Student: What surface of the target, a DUF4160 domain-containing protein from Pseudomonadota, does this antibody Fv cover?
The target is: MVTTARFDDVRVVIYSNDHRPCHVHVMNWEHEAVFHLRCPEGPPQLRINYGFTYRRLKLLCALLTEDLAYQCQQWKEIHGDFD
The starting design is: VH: QVQLKESGPGLVAPSQSLSITCTVSGLSLTSNGLNWVRQPPGKGLEWLGMIRSDGRTSYNSTLKSRLSISKDNSKSQIFLKMNSLQTIDDARYYCVRFSDTPFERTYWGQGTLVTVSA VL: QAVVTQESALTTSPGETVTLTCRSSTGTVIEYYDVNWVQEKPDHLFTGLIGATNNRLPGVPARFSGSLIGDKAALTITGAQTEDEAIYFCALYRRRVLVFGGGTKLTVL

Predicted complex (target, then binder):
């Protein structure tokens, strides 16, 4: 796994064993969510949520949107193509 | 500075219930979850369960029917209750705050010894 | 609940590199766990070494590192010291459930 960013108490992770389409896992000890990045244009879209509040998910999506170019680059370096 | 301290009964009769309190300083229970772990004499570690910052709990599936974890945020205390104790439950019981960031350490209490005897 | 397997004992010498391993009995790939490594010394002195598979925790000597090797999690001690003689537990965390391995007793001679 590669940790690509940290936002407050959460980390953004790309797994080498995951498959397309391009996505990230956002997690801390208590919660996890999966966002489809929709590379290269975005916006990121929530796929799965394990315990984050709606307010936290909106914040996380905004942070991923600001960092989208970097996250898409990291996905491509690990997996080759976005889809 | 973070400190975790367990307080328990020491001795428990067979078939009775165990109650242990973990008193927490230096961490807010409204933003931190905590775990209960035990170590029987001469054996390895066994995770019992956790309570999250929002009050939701998760338990070791093999012990779930006997366990209850709760907290009091205003007193900075986490509670473990275990029912129907037998001698196999002899252990040192710990509260633990695990770290998932490179910026925080894992915090262990000193542990409290519990012996089940007649 | 998963069974987590570690070597029961390993022996090394000061200055040697030693690798302790940890694997799960489940069908879940090891990469999907958050792996924690904990050191136990006498008397019941527990120290967290590694969190989130490869994050060295504050105050932990640089000779300790966490990684994945094949289907296993690994704790590597690069240049073992005599004070590293201890019991080492891994714990696999996924979806709010944590499972400890049986622990590895490391002897440094």
């Amino acid at each position: 796994m590669v940790t690509t960013a940290r936002f407050d108490d959460v980390r953004v992770v790309i797994y080498s064993n995951d498959h397309r389409p391009c996505h990230v896992h956002v997690m801390n000890w208590e919660h996890e969510a999966v966002f489809h990045l929709r590379c290269p244009e975005g916006p990121p879209q929530l796929r799965i949520n394990y315990g984050f509040t709606y307010r936290r998910l909106k914040l996380l999506c905004a942070l991923l949107t600001e960092d989208l170019a970097y996250q898409c680059q990291q996905w491509k370096e690990i997996h080759g193509d976005f889809d | 500075q973070v400190q975790l301290k367990e307080s328990g009964p020491g001795l428990v009769a067979p078939s009775q219930s165990l109650s242990i309190t973990c008193t927490v300083s230096g961490l807010s229970l409204t933003s931190n979850g905590l775990n209960w772990v035990r170590q029987p004499p001469g054996k390895g570690l066994e995770w019992l369960g956790m309570i999250r910052s929002d009050g939701r709990t998760s338990y070791n599936s093999t012990l779930k029917s006997r366990l209850s974890i709760s907290k009091d945020n205003s007193k900075s205390q986490i509670f473990l209750k275990m029912n129907s104790l037998q001698t196999i439950d002899d252990a040192r019981y710990y509260c633990v705050r695990f770290s998932d960031t490179p910026f925080e350490r894992t915090y262990w209490g000193q542990g409290t010894l519990v012996t089940v005897s007649a | 609940q998963a069974v987590v397997t570690q070597e029961s004992a390993l022996t090394t010498s000061p200055g040697e590199t030693v690798t302790l391993t940890c694997r799960s009995s489940t069908g879940t790939v090891i990469e999907y766990y958050d792996v924690n490594w904990v050191q136990e010394k006498p008397d019941h002195l527990f120290t967290g070494l590694i969190g989130a598979t490869n994050n060295r925790l504050p105050g932990v000597p640089a000779r300790f590192s966490g990684s994945l090797i094949g289907d296993k999690a690994a704790l590597t001690i690069t240049g073992a010291q005599t004070e590293d003689e201890a019991i080492y537990f891994c714990a696999l965390y996924r979806r709010r459930v944590l499972v400890f391995g049986g622990g590895t007793k490391l002897t440094v001679l």

Tutor: It covers loops around Tyr15 to Asp18, Trp29 and Glu30, plus strands bearing Arg6 and Arg11. Numbering runs sequentially along each chain, and residues without a chain name are the target's. Every structure and outcome here is computed, not measured.

Student: Heavy-chain Ser53 hydrogen-bonds to Glu30 through backbone and side chain. Does Ser53Ile diminish predicted binding?

Tutor: Yes, greatly, and no reliable pose emerges. Isoleucine lacks the hydroxyl that probably secures this carboxylate.

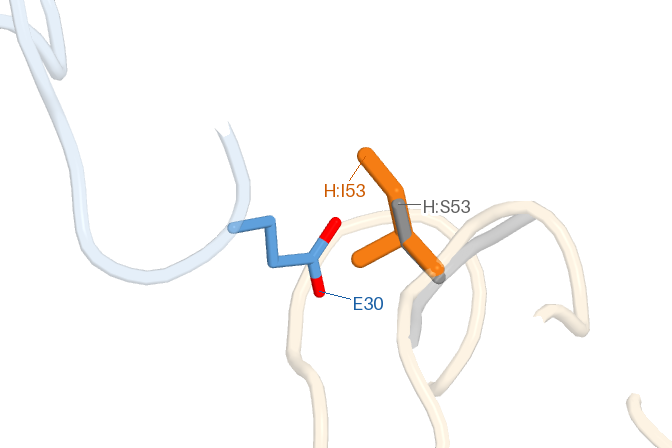
Heavy-chain Ser53Ile is overlaid on the earlier pose near Glu30, with the old side chain gray, the new orange and target residues blue. Each close-up shows one of several predicted models, with close polar atoms joined by dashes; the description keeps to bonds found in a majority of the models.

Student: Heavy-chain Arg52 rests against Glu30. Would Arg52Phe hold on more firmly?

Tutor: Yes, in the prediction, so it enters the parent sequence. Phenylalanine still meets Glu30, while heavy-chain Met50 replaces light-chain Asn36 against Trp29. Arginine formed no salt bridge, so a ring may serve this packing role better.

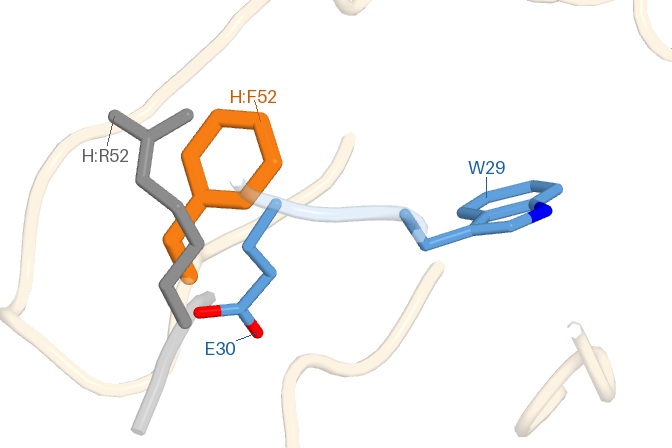
Heavy-chain Arg52Phe is shown with Trp29 and Glu30.

Student: Heavy-chain Pro102 lies against Arg6. True or false: Pro102Asp changes little.

Tutor: False; predicted binding improves, and the edit stays. Aspartate adds a salt bridge to Arg6, the likely benefit, and light-chain Ala52 now meets Arg11.

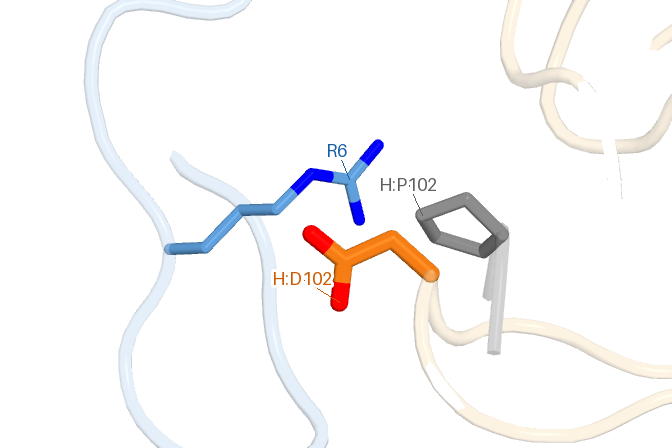
Heavy-chain Pro102Asp is shown with Arg6.

Student: Light-chain Tyr93 presses on Trp29 and hydrogen-bonds to its backbone. Is binding gained or reduced with Tyr93Lys?

Tutor: Reduced, in the model. Lysine keeps both contacts, but heavy-chain Met50 leaves Trp29 and heavy-chain Asp102 leaves Arg6, so the cost may be indirect.

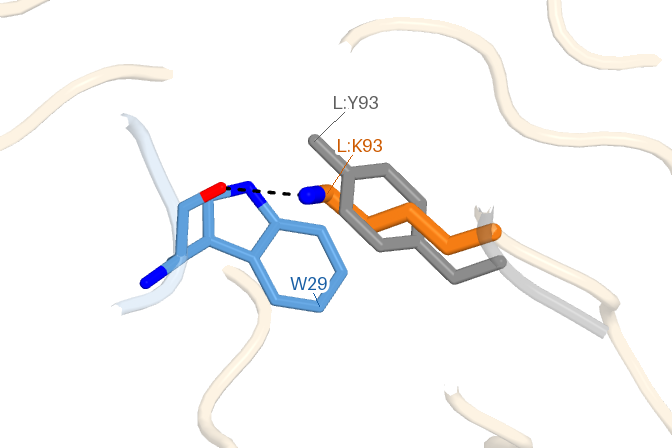
Light-chain Tyr93Lys is shown with Trp29.

Student: Heavy-chain Asn32 only grazes Glu30. Does Asn32Tyr diminish binding?

Tutor: No, predicted binding is about the same, and the edit is left out. Tyrosine also stays peripheral, though heavy-chain Met50 loses Trp29.

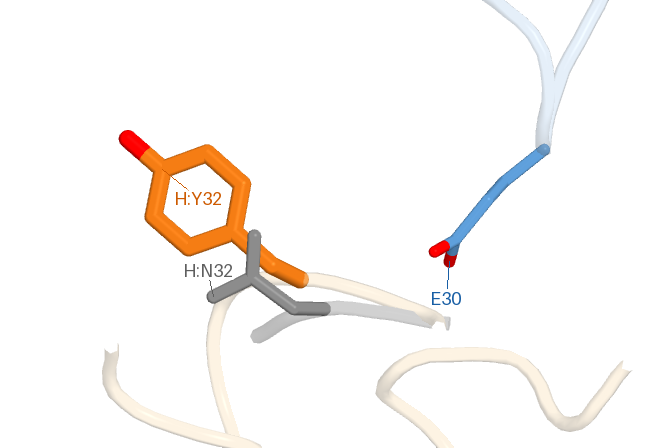
Heavy-chain Asn32Tyr is shown with Glu30.

Student: Light-chain Val29 just brushes Asn17. Would Val29Ala give a firmer hold?

Tutor: Yes, a firmer predicted hold, and it joins the parent sequence. Alanine hardly reaches Asn17 either, but heavy-chain Asp100 gains a salt bridge to Arg11. Light-chain Glu31 settles against Asn17, while light-chain Tyr32 loses its bond to that residue's backbone. Perhaps the smaller side chain lets the loops readjust.

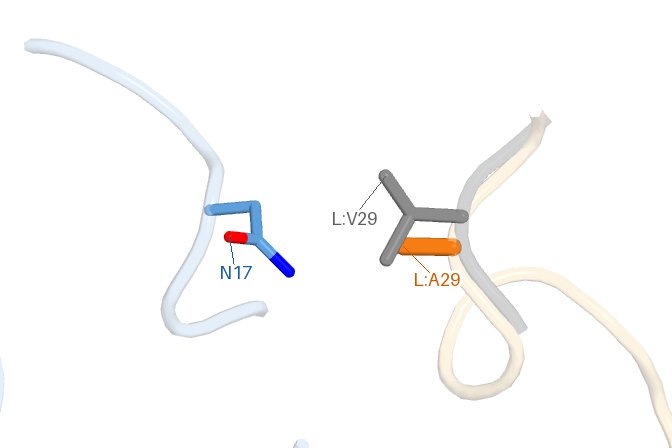
Light-chain Val29Ala is shown with Asn17.

Student: Heavy-chain Phe52 leans on Glu30. True or false: Phe52Val makes little difference.

Tutor: False; modelled binding deteriorates. Valine still touches Glu30, but heavy-chain Asp100 loses Arg11 and Asn28. The ring may help position the surrounding loops.

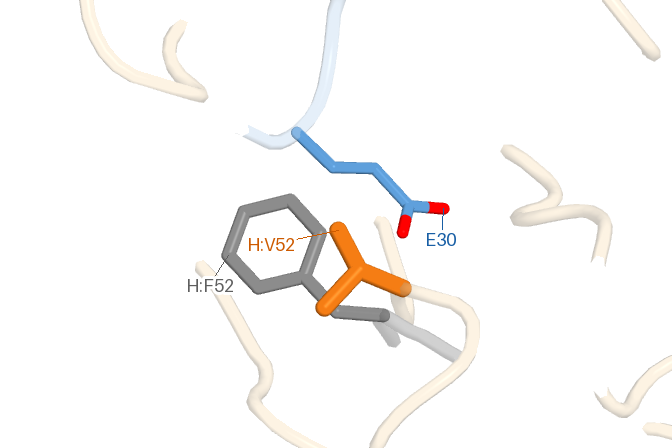
Heavy-chain Phe52Val is shown with Glu30.

Student: Light-chain Tyr93 still contacts Trp29 and bonds to its backbone. In the current parent sequence, is binding gained or reduced with Tyr93Lys?

Tutor: Neither; the prediction is about level, and tyrosine stays. Lysine again keeps both contacts, while heavy-chain Phe103 gains Asp9 and heavy-chain Asp100 loses Asn28. Its effect apparently depends on the surrounding sequence.

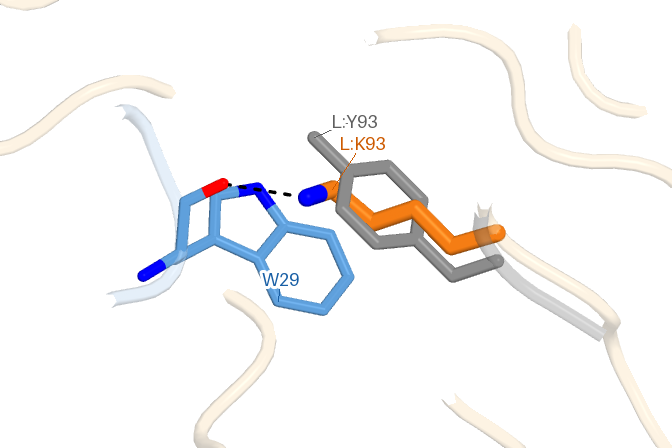
Light-chain Tyr93Lys is shown with Trp29.

Student: Light-chain Tyr32 lies against Tyr15 and Asn17 and hydrogen-bonds to Asp18. Does Tyr32His diminish binding?

Tutor: Yes, sharply in the prediction. Histidine keeps Tyr15 but bonds to Asn17 instead, and light-chain Glu31 loses its side-chain bond and packing with Asn17. Histidine is probably too short to reach Asp18.

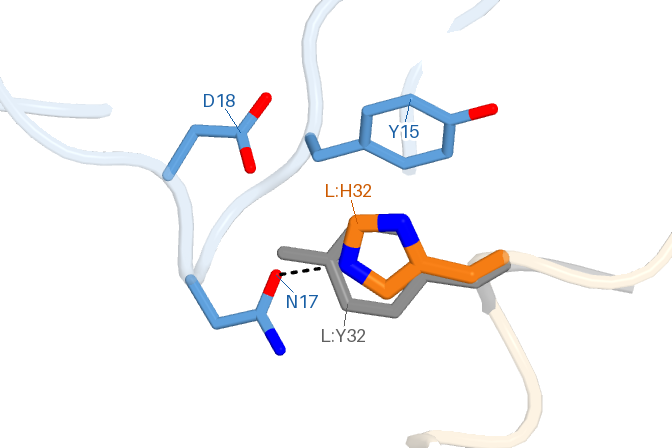
Light-chain Tyr32His is shown with Tyr15, Asn17 and Asp18.

Student: Would Phe52Ala, replacing the heavy-chain ring against Glu30, hold more firmly?

Tutor: No, far less firmly, as modelled. Alanine still touches Glu30, but heavy-chain Met50 loses Trp29 and heavy-chain Asp100 loses Arg11. Alongside valine and arginine, this suggests a need for uncharged bulk.

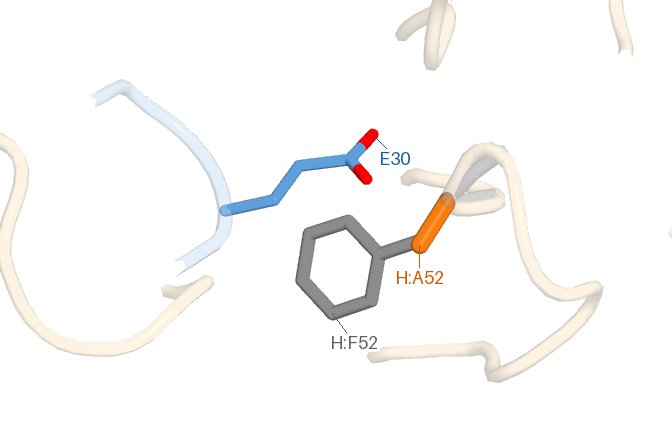
Heavy-chain Phe52Ala is shown with Glu30.

Student: True or false: Tyr93Phe, at the light-chain residue that touches Trp29 and bonds to its backbone, changes little.

Tutor: False; predicted binding deteriorates. The ring still packs, but the hydrogen bond disappears with the hydroxyl. That bond probably matters, though lysine shows that keeping it is not always enough.

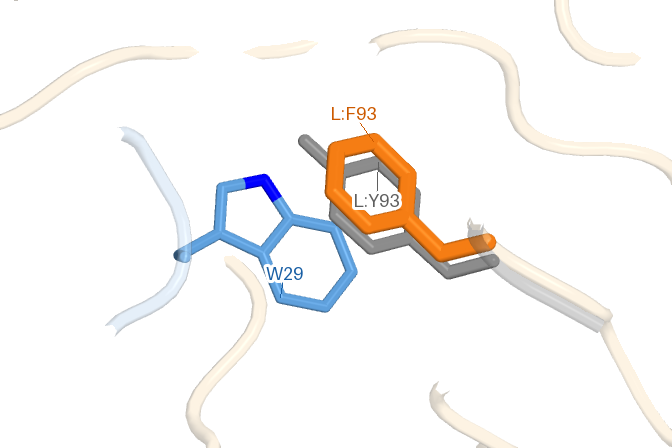
Light-chain Tyr93Phe is shown with Trp29.

Student: Heavy-chain Phe98 sits against Trp29. Is binding gained or reduced with Phe98Tyr?

Tutor: Reduced, by prediction. The ring contact survives, but heavy-chain Met50 loses Trp29 and heavy-chain Asp100 loses Asn28. The added hydroxyl may crowd this pocket.

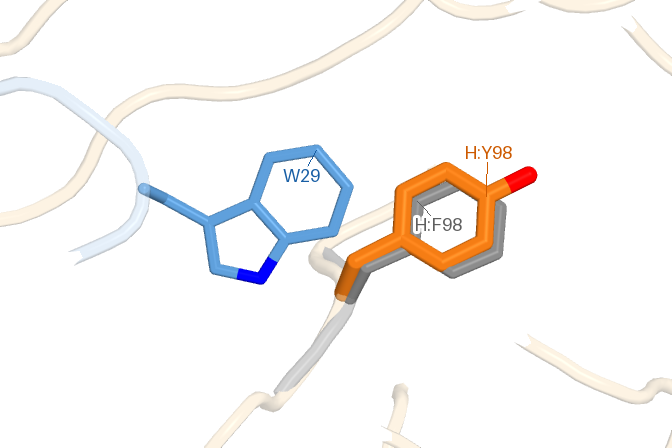
Heavy-chain Phe98Tyr is shown with Trp29.

Student: Heavy-chain Asp100 forms a salt bridge with Arg11, touches Asn28 and Trp29, and bonds to Trp29's backbone. Does Asp100Glu diminish binding?

Tutor: No, expected binding is roughly unchanged, and aspartate stays. Glutamate keeps only the Trp29 contacts. At Glu30, heavy-chain Gly33 loses its backbone bond and the like-charged heavy-chain Asp54 draws close. Light-chain Asp34 now touches and hydrogen-bonds to Trp29, which may compensate.

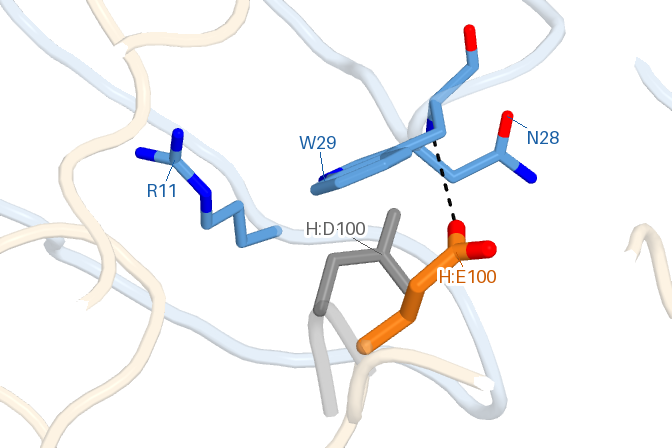
Heavy-chain Asp100Glu is shown with Arg11, Asn28 and Trp29.

Student: Light-chain Leu98 now only skims Trp29. Would Leu98Tyr hold more firmly?

Tutor: No, the predicted hold is much weaker. Tyrosine packs and hydrogen-bonds with Trp29, but heavy-chain Asp100 loses Asn28, and light-chain contacts around Ser16 and Asn17 rearrange. Crowding is possible, but the contacts don't explain so large a drop.

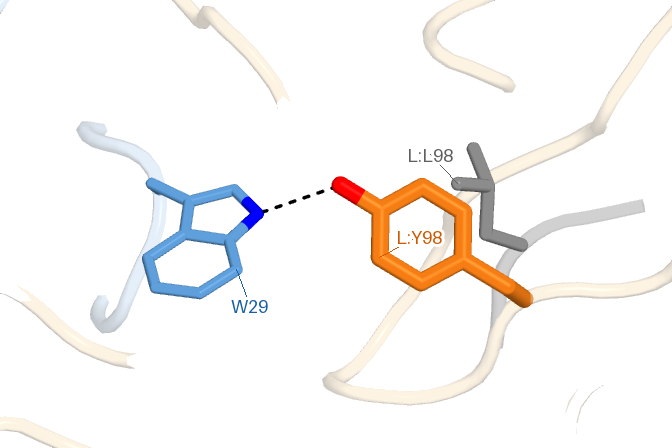
Light-chain Leu98Tyr is shown with Trp29.

Student: Heavy-chain Asp54 has no stable target contact. True or false: Asp54Pro changes little.

Tutor: False; predicted binding deteriorates badly. Proline scarcely touches Glu30, but its rigid backbone may distort the loop carrying heavy-chain Phe52 and Ser53.

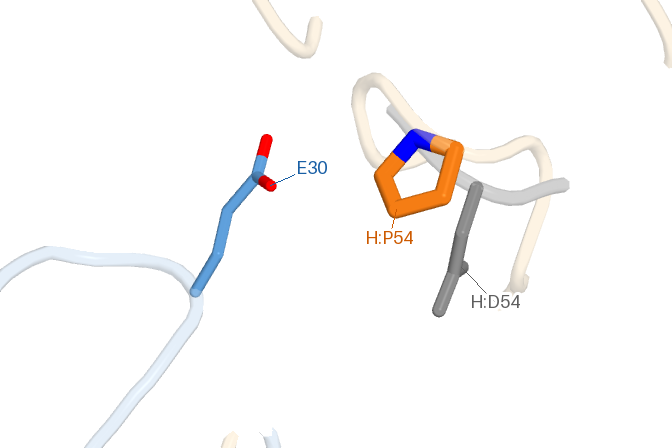
Heavy-chain Asp54Pro is shown with Glu30.

Student: Which design comes out best?

Tutor: The one combining heavy-chain Arg52Phe and Pro102Asp with light-chain Val29Ala. It is predicted to bind far better than the start, with a confidently modelled interface.
Its sequence is: VH: QVQLKESGPGLVAPSQSLSITCTVSGLSLTSNGLNWVRQPPGKGLEWLGMIFSDGRTSYNSTLKSRLSISKDNSKSQIFLKMNSLQTIDDARYYCVRFSDTDFERTYWGQGTLVTVSA VL: QAVVTQESALTTSPGETVTLTCRSSTGTAIEYYDVNWVQEKPDHLFTGLIGATNNRLPGVPARFSGSLIGDKAALTITGAQTEDEAIYFCALYRRRVLVFGGGTKLTVL

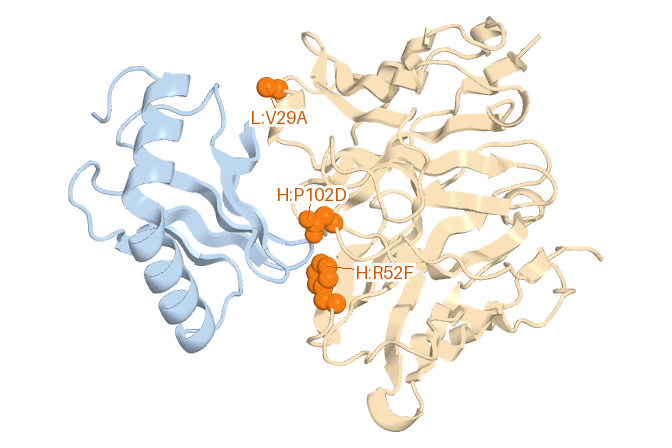
The final complex shows the target in pale blue, the binder in pale orange and the changed side chains as orange spheres.

Student: What does this target want from a binder?

Tutor: The predictions favor enclosing Trp29 with heavy-chain Met50 and Phe98, while light-chain Tyr93 and heavy-chain Asp100 bond to its backbone. At Glu30, they favor an aromatic ring at heavy-chain 52 and serine's hydroxyl at heavy-chain 53. Light-chain Glu31 and Tyr32 supply hydrogen bonds along the loop from Tyr15 to Asp18, with a small residue at light-chain 29.

Acidic side chains suit the arginines: heavy-chain Asp100 and light-chain Asp34 pair with Arg11, although pairing with heavy-chain 100 appears dispensable. Heavy-chain Asp102 is favored too, but its Arg6 salt bridge is absent from the final model.

The predictions argue against shrinking heavy-chain 52, removing the hydrogen-bonding groups at heavy-chain 53 or light-chain 32 and 93, putting tyrosine at position 98 of either chain, and placing proline at heavy-chain 54.